# Editing an antibody against a Micrococcaceae peptidase

The surface covered by this antibody Fv is a mostly helical patch of a Micrococcaceae peptidase, where aspartates and glutamates lie among aromatic side chains, with short stretches of strand alongside.

Target sequence: MSPGAERRNQRVEQIMWEVVDRLFETWADELQGINFAVRTAPTSASLERATARGETVPLGVATVRQERRNPHRSTRHVVLFRRPIETSAVDEHHLAHIVADVVIELVSEFLNVPPEEIDPIYGTGPHR

Starting antibody: VH: QVQLVQSGAEVKKPGASVKVSCKASGYTYTNDLINWMRQAPGQGLEWMGWIRLFRGKTTYADKFQGRVTFTLDTSISTAYMELSRLRSDDTAVYYCARVRASGNTYAFAYWGQGTLVTVSS VL: DVVMTQSPLSLPVTLGQPASISCRSSQSSPFSSGFTRFHWYLQKPGQSPQLLIYLVSNRFSGVPDRFSGSGSGTDFTLKISRVEAEDVGVYYCMQKDPNPKTFGQGTKLEIK

Folding the sequences together gives this model.
């Protein structure tokens, strides 16, 4: 794998954590209940749901996972899909804004707070 | 069950430093925080700041900026609070606390037992 | 900084009688969401603080239903319908806005 390709494979996760770190300045307590991760590609379930709704390939998902033996031990997850995000970006500056907007939108789903109130940079990037 | 166990009481002279430990059990590593508070004798609670257990990122209340340092040893699930250039008005019980992640309380549900730090000449 | 002002600071109560504690914040939440990040804690003698009421009005696990919280904007109230001996301690309000998190001065509840 070339150095540029290897660096690109890590870039989405690095940007995601930079966004999450910024959100912790205001939303620290609320974010503690949310796990963040990056997958290479959407799950089959996410693709099937998007296809059934006539939607484009999802860039991420916010899900709740219940413990098999204890339904009161649910966990909340924000998962970004690296390849659709990379495909949507025209350069690294654009990539950073896409990642930020996706993270903020998915966090917005859990907090029931509009994305604009979560982070004032939401929707301010060069391409939407 | 989440549990926070703190180090024992300390007696210090003015100008010294103190380092209080807070060992966490049952914590989640990706976004968990340890918050630090203190309570002077006969007085109320004062928030000092927090550290993220996974990232090591810190936020300090302005009053303590420059005198307090939070650190982390992930291998033993322990957070530390160090307060330097101690003054007599730093005499207090120091607490660590965590938010309960499940149930969306957004409030400090888990507290350490407290560490008395006495600063006297 | 958001200043939280409690009243009264000392609250002697007869067993079985109601009690009420007020807390006023110096500013309301800047967010339009339905959550007001306002909580009540009880510190019993010789113990660490314990969470009592979260998000204005929700009782934490194990808290008796004689405790209730209410309020909006800048004015919040904790009520105990019938005070019991185990309710002795110092009650703190706290509001979490962007830094710093701040507590009220405390209300010491004691039995007459």
């Amino acid at each position: 794998m070339s150095p540029g390709a290897e660096r690109r494979n890590q870039r989405v996760e690095q940007i995601m954590w930079e966004v999450v770190d910024r959100l912790f300045e205001t939303w620290a307590d609320e974010l503690q209940g949310i796990n963040f991760a990056v997958r290479t590609a959407p799950t089959s379930a996410s693709l099937e749901r998007a296809t059934a709704r006539g939607e484009t390939v999802p860039l991420g998902v916010a899900t709740v996972r219940q413990e098999r033996r204890n339904p009161h031990r649910s966990t909340r997850h924000v998962v970004l899909f690296r390849r659709p995000i990379e495909t949507s970006a025209v350069d690294e500056h654009h990539l950073a804004h896409i990642v930020a907007d996706v993270v903020i939108e998915l966090v917005s789903e859990f907090l029931n707070v509009p994305p604009e109130e979560i982070d004032p940079i939401y929707g301010t990037g060069p391409h939407r | 069950q989440v549990q926070l166990v703190q180090s024992g009481a300390e007696v210090k002279k003015p100008g010294a430093s103190v380092k209080v430990s807070c060992k966490a059990s049952g914590y989640t590593y990706t976004n968990d925080l340890i918050n630090w508070m203190r309570q002077a004798p006969g007085q109320g609670l004062e928030w000092m700041g927090w550290i993220r257990l996974f990232r090591g990122k810190t936020t300090y209340a302005d009053k303590f900026q420059g005198r307090v340092t939070f650190t982390l040893d992930t291998s033993i699930s322990t957070a530390y609070m160090e307060l330097s250039r101690l003054r007599s008005d730093d005499t207090a019980v120091y607490y660590c606390a965590r938010v309960r992640a499940s149930g969306n309380t957004y409030a400090f549900a888990y507290w350490g037992q407290g560490t008395l730090v006495t600063v006297s000449s | 900084d958001v200043v939280m002002t409690q009243s009264p600071l000392s609250l002697p109560v007869t067993l079985g009688q109601p009690a009420s504690i007020s807390c006023r914040s110096s500013q309301s939440s800047p967010f339009s969401s339905g959550f007001t990040r306002f909580h009540w804690y009880l510190q019993k003698p010789g113990q660490s603080p314990q969470l009592l009421i979260y998000l204005v009005s929700n009782r934490f696990s194990g808290v008796p239903d004689r405790f209730s919280g209410s309020g909006s904007g800048t004015d919040f109230t904790l009520k105990i319908s019938r005070v019991e001996a185990e309710d002795v301690g110092v009650y703190y309000c706290m509001q979490k806005d962007p830094n710093p998190k701040t507590f009220g001065q405390g209300t010491k509840l004691e039995i007459k």

Every structure here is computed, and every statement about binding is inferred from those models rather than measured. Numbering runs sequentially along each chain, and antibody residues are marked heavy or light. Each step edits the template, the best design so far.

## Step 1: heavy D32->Q

What happens when a CDR-H1 aspartate becomes a neutral glutamine?

Prediction: Heavy D32->Q scores above the template and is carried forward. Either side chain only grazes target Q32. Elsewhere, heavy K57 gains contact with target F24, and light F35 with target E30. Removing negative charge may suit this acidic surface.

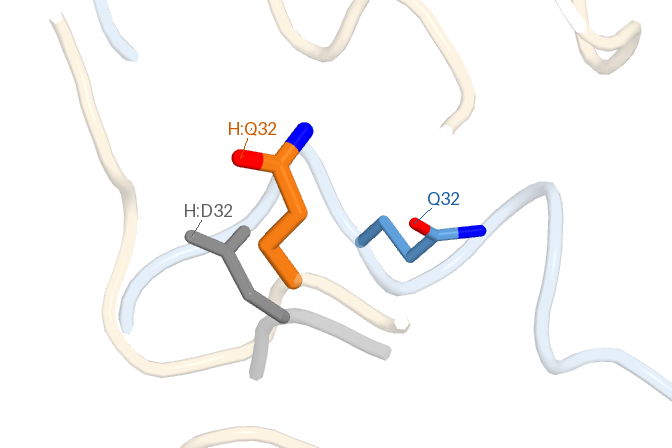
Heavy D32->Q beside target Q32, with the old side chain gray, the new one orange and the target blue. Each close-up shows one of several predicted models, with close polar atoms joined by dashes; the text follows the consensus of the predictions, so the two can differ.

## Step 2: heavy F54->L

Can leucine stand in for a phenylalanine in CDR-H2?

Prediction: Heavy F54->L scores below the template, so phenylalanine stays. Both rest against target W17, but with leucine, heavy W50 and K57 lose contact with target F24. An aromatic ring may fit the tryptophan better and help seat the loop.

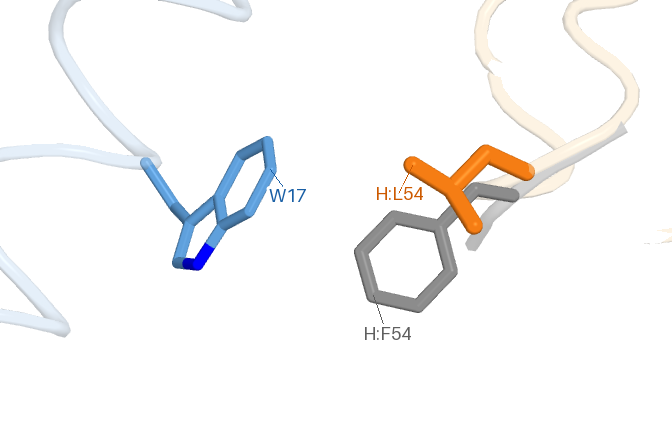
Heavy F54->L next to target W17.

## Step 3: heavy T105->V

Does trading a hydroxyl for a methyl in CDR-H3 matter?

Prediction: With heavy T105->V, the design scores above the template and replaces it. Neither residue touches the target steadily, so direct contacts do not explain the gain. The effect may be indirect, since light K96 picks up packing and a salt bridge with target D29.

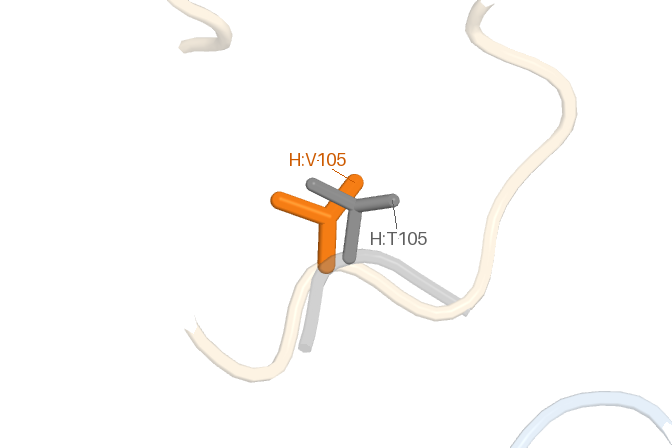
Heavy T105->V, with no target residue near enough to draw.

## Step 4: heavy V99->P / light F31->Y / light S32->T / light K101->G

What comes of editing CDR-H3, CDR-L1 and CDR-L3 together?

Prediction: The combination scores far below the template and is dropped. Light G101 loses the lysine's salt bridge to target D29, and heavy P99 also leaves D29 while still touching target Q32. Light Y31 meets target T26 in place of W27 and E117, and light T32 keeps only the backbone hydrogen bond to target E117. A looser hold on target D29 is a plausible cause, though no edit is isolated.

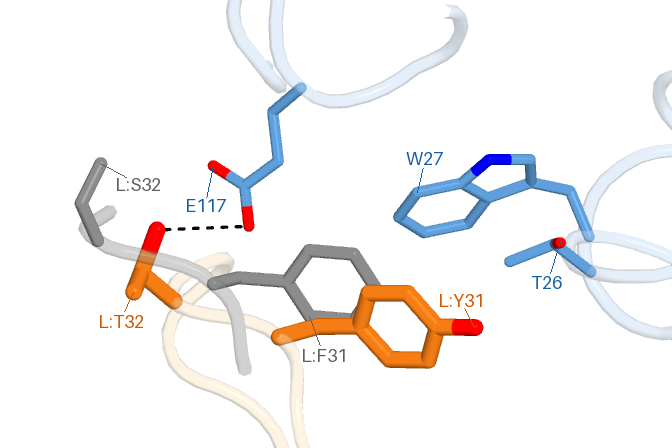
Light F31->Y / S32->T near target T26, W27 and E117.

## Step 5: heavy N104->Y

How does a bulky tyrosine fare in place of a CDR-H3 asparagine?

Prediction: Heavy N104->Y scores far below the template, which is retained. A hydrogen bond to target R76 gives way to one with the backbone of target F110. Heavy L33 also loses target A28, and heavy V99 loses target D29, suggesting that the large ring disturbs packing beyond its own site.

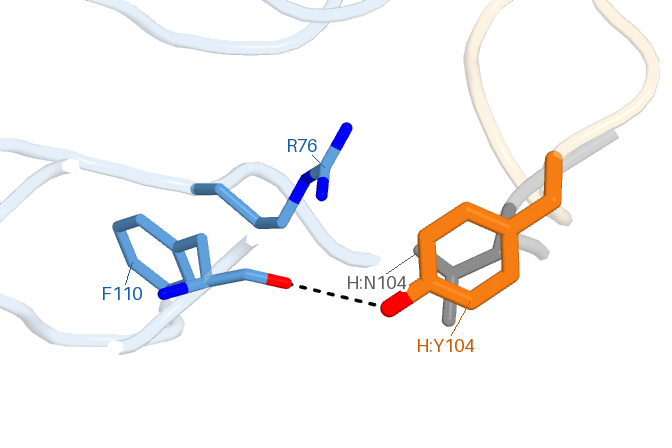
Heavy N104->Y with target R76 and F110.

## Step 6: heavy Y27->D / heavy R52->L / heavy Y106->K / light F31->Y

What if charges change in all three heavy loops while CDR-L1 gains a hydroxyl?

Prediction: This set scores far below the template and is discarded. Heavy L52 still touches target F24 but cannot make the arginine's salt bridge to target D21. Heavy D27 hardly reaches target R73, where the tyrosine rests. Heavy K106 stays against target E30, but the hydrogen bonds from heavy positions 104 and 106 to target R76 vanish. Light Y31 keeps the old contacts. The missing salt bridge may matter, but its share is unknown.

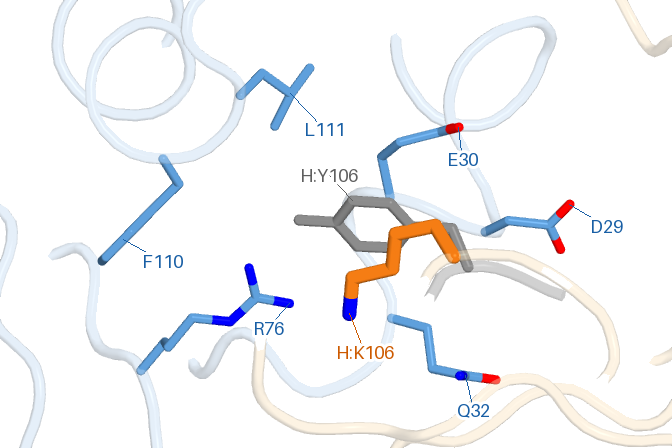
Heavy Y106->K among target D29, E30, Q32 and R76.

## Step 7: light S33->K / K96->R / P98->R / P100->R

What does extra positive charge on the light chain do?

Prediction: The edited design scores above the template, and all four edits are carried forward. In CDR-L3, light R96 keeps the salt bridges to target D29 and E30 and adds a hydrogen bond to the backbone of target T26. Light R98 packs and hydrogen-bonds with that threonine, whereas proline has no steady contact. Light position 100 stays off the target, and light K33 gives up the serine's hydrogen bonds to target E117. The new contacts and charge complementarity may together outweigh that loss.

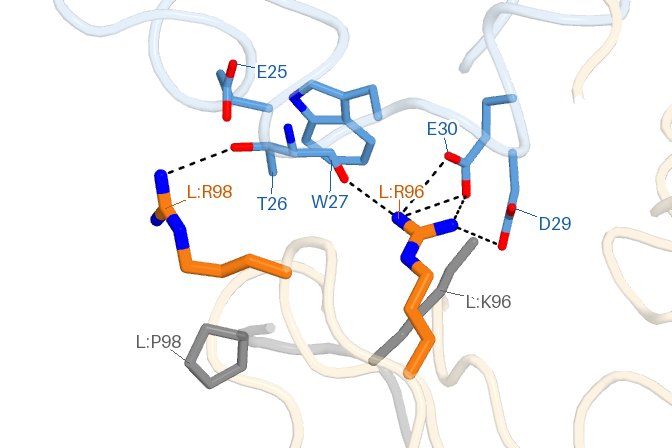
Light K96->R / P98->R near target E25, T26, W27, D29 and E30.

## Step 8: heavy F54->L / heavy R55->D / light F35->I / light R98->G

What follows from replacing two phenylalanines and two arginines?

Prediction: The result scores far below the template and is set aside. The antibody adopts a different pose. Heavy D55 loses the arginine's contacts with target W17 and D21, heavy L54 moves from target W17 to W27, and light G98 leaves target T26. Light position 35, previously without steady contact, now meets target E18 and D21. Repulsion between heavy D55 and target D21 may contribute to the shift, but the edits cannot be separated.

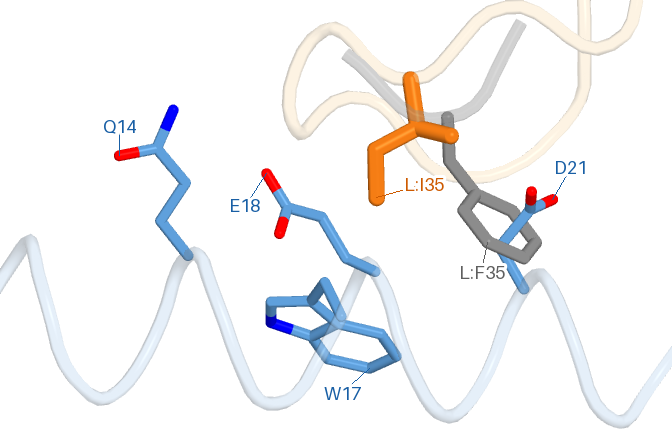
Light F35->I near target Q14, W17, E18 and D21, with the old binder overlaid on the new pose.

## Step 9: heavy V99->I / heavy Y106->L / light R98->N / light N99->D

How does the design respond to paired edits in both CDR3 loops?

Prediction: It scores about level with the template, which stays. Heavy I99 keeps target D29 but loses Q32, and heavy L106 still lies against target D29 and E30. Light N98 touches target T26 without the hydrogen bond, while light D99 remains on target E25. Heavy positions 104 and 106 both lose their hydrogen bonds to target R76, so those bonds appear dispensable here.

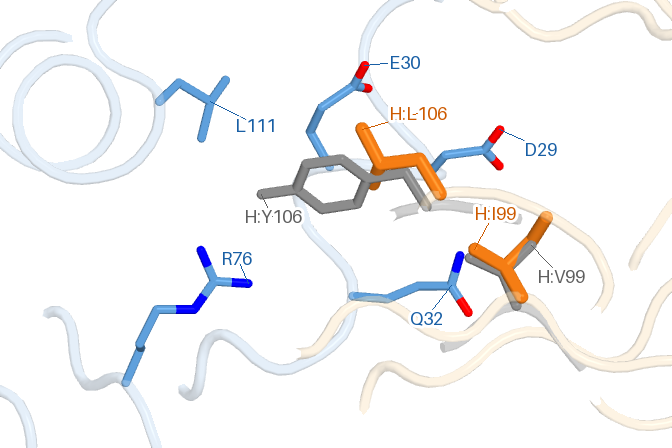
Heavy Y106->L / V99->I with target D29, E30, Q32 and R76.

## Step 10: light K101->R

Does the choice of basic residue matter at this CDR-L3 site?

Prediction: Light K101->R scores roughly even with the template and is not adopted. Both residues form a salt bridge with target D29, suggesting that charge matters more than exact shape.

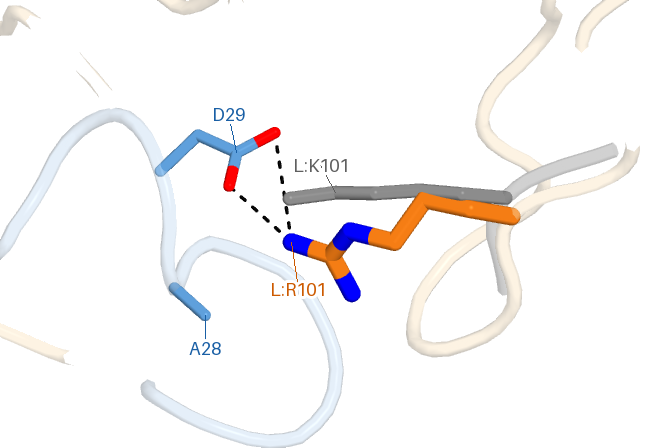
Light K101->R beside target A28 and D29.

## Step 11: heavy Y106->G

What if this CDR-H3 side chain is removed entirely?

Prediction: Heavy Y106->G scores below the template, so tyrosine remains. Glycine only brushes target D29, losing the packing on target E30 and the hydrogen bond to target R76. Heavy V99 also leaves target D29, and heavy N104 loses target R76. Since leucine is tolerated in step 9 without the R76 bonds, lost packing is the likelier cause.

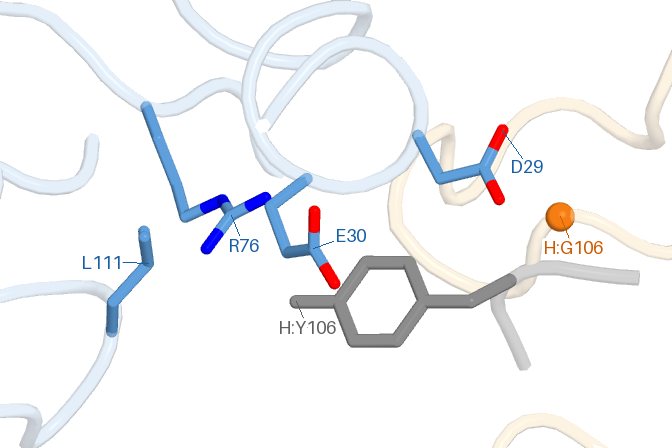
Heavy Y106->G near target D29, E30, R76 and L111.

## Step 12: light R96->K

What happens when this position alone returns to lysine?

Prediction: Light R96->K scores below the template, and arginine is kept. The salt bridges to target D29 and E30 survive, but the packing against target D29 and the hydrogen bond to the target T26 backbone go. Arginine's broad guanidinium group probably reaches more partners at once, which may account for some of the gain in step 7.

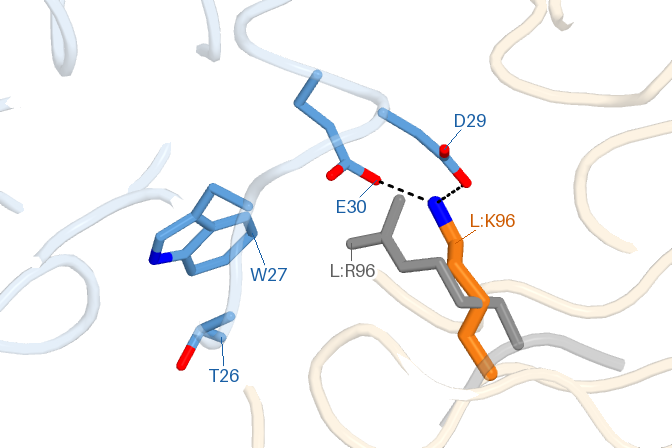
Light R96->K with target T26, W27, D29 and E30.

## Step 13: heavy F54->W / heavy V99->M / heavy Y106->E / light R96->S

How do two larger hydrophobic residues combine with a shift toward negative charge?

Prediction: Together they score about the same as the template, which is unchanged. Heavy W54 keeps target W17, and heavy M99 keeps target D29 and Q32. Heavy E106 lies against target D29 and E30 despite the like charge of E30, while light S96 loses both salt bridges. New hydrogen bonds from light S32 to target E117 and from light R37 to the target T26 backbone may compensate, but the contacts do not fully explain the tie.

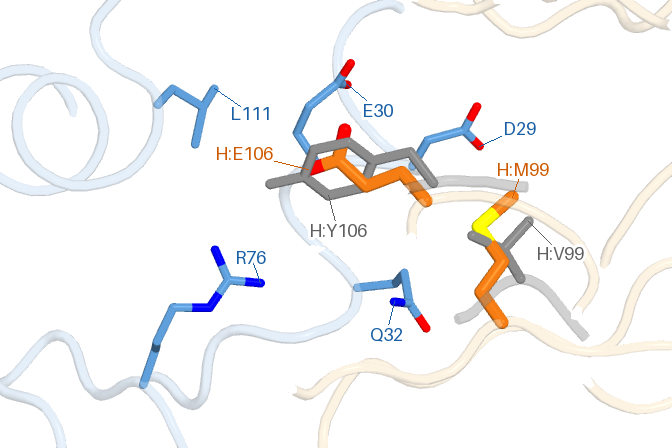
Heavy Y106->E / V99->M among target D29, E30, Q32 and R76.

## Step 14: heavy V105->I

Does one more carbon at this CDR-H3 position make a difference?

Prediction: Heavy V105->I scores on a par with the template, so valine stays. Neither has a steady target contact. Heavy Y106 loses its hydrogen bond to target R76, again at no evident cost.

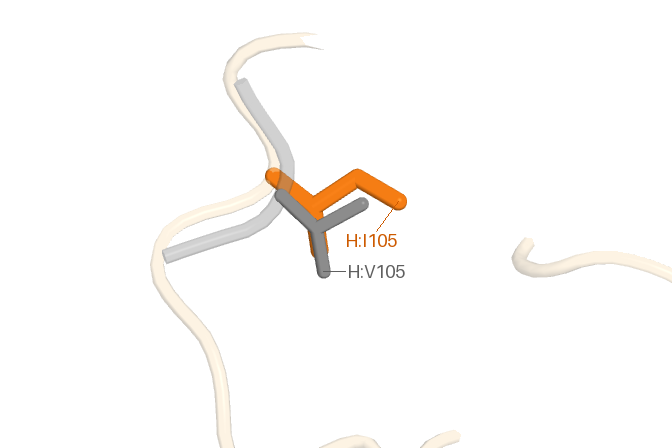
Heavy V105->I, with no target residue within drawing range.

## Step 15: heavy K57->H

Can histidine take the place of a CDR-H2 lysine?

Prediction: Heavy K57->H scores below the template and is dropped. Lysine lies along target D21 and F24, whereas histidine scarcely reaches D21. Heavy N31 also loses target W17. The shorter, mostly neutral histidine probably lacks the reach and charge that suit this site.

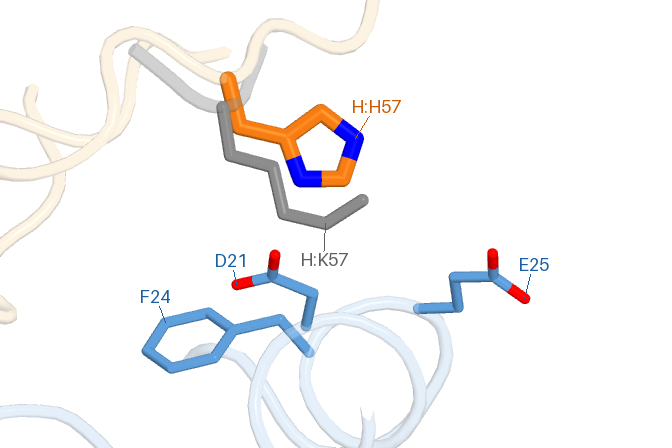
Heavy K57->H beside target D21, F24 and E25.

## The final design and what the target wants

The best design is the one from step 7, carrying heavy D32->Q / T105->V and light S33->K / K96->R / P98->R / P100->R. It scores far above the starting antibody, and its predicted interface is moderately confident.

Final antibody: VH: QVQLVQSGAEVKKPGASVKVSCKASGYTYTNQLINWMRQAPGQGLEWMGWIRLFRGKTTYADKFQGRVTFTLDTSISTAYMELSRLRSDDTAVYYCARVRASGNVYAFAYWGQGTLVTVSS VL: DVVMTQSPLSLPVTLGQPASISCRSSQSSPFSKGFTRFHWYLQKPGQSPQLLIYLVSNRFSGVPDRFSGSGSGTDFTLKISRVEAEDVGVYYCMQRDRNRKTFGQGTKLEIK

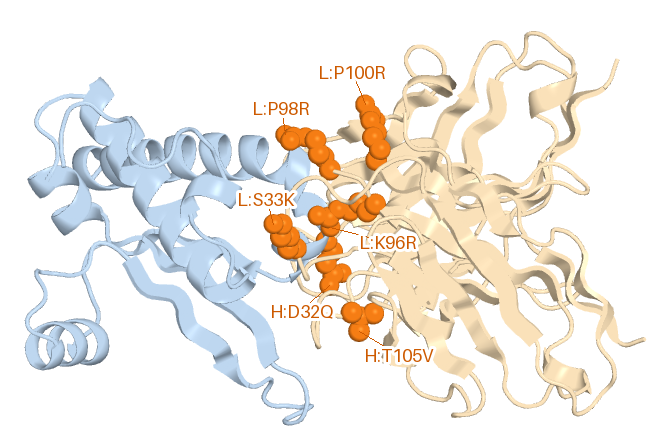
The final complex, with the target pale blue, the binder pale orange and the changed side chains as orange spheres.

The predictions favor long, basic side chains around two acidic sites. Heavy R52, R55 and K57 meet target D21, while light R37, R96 and K101 pair with target D29 or E30. Light position 101 accepts lysine or arginine. Light position 96 prefers arginine to lysine, although serine is tolerated in one combination.

They also favor close packing: heavy L33 and W50 on target F24 and A28, an aromatic at heavy 54 against target W17, and enough side chain at heavy 106 to cover target D29 and E30. Away from the main contacts, they prefer glutamine to aspartate at heavy 32, and valine or isoleucine at heavy 105.

The edits to avoid are leucine at heavy 54, histidine at heavy 57, tyrosine at heavy 104 and glycine at heavy 106. Combinations that remove the positive charge at heavy 52, heavy 55 or light 101 are also strongly disfavored, though none of those losses is tested alone.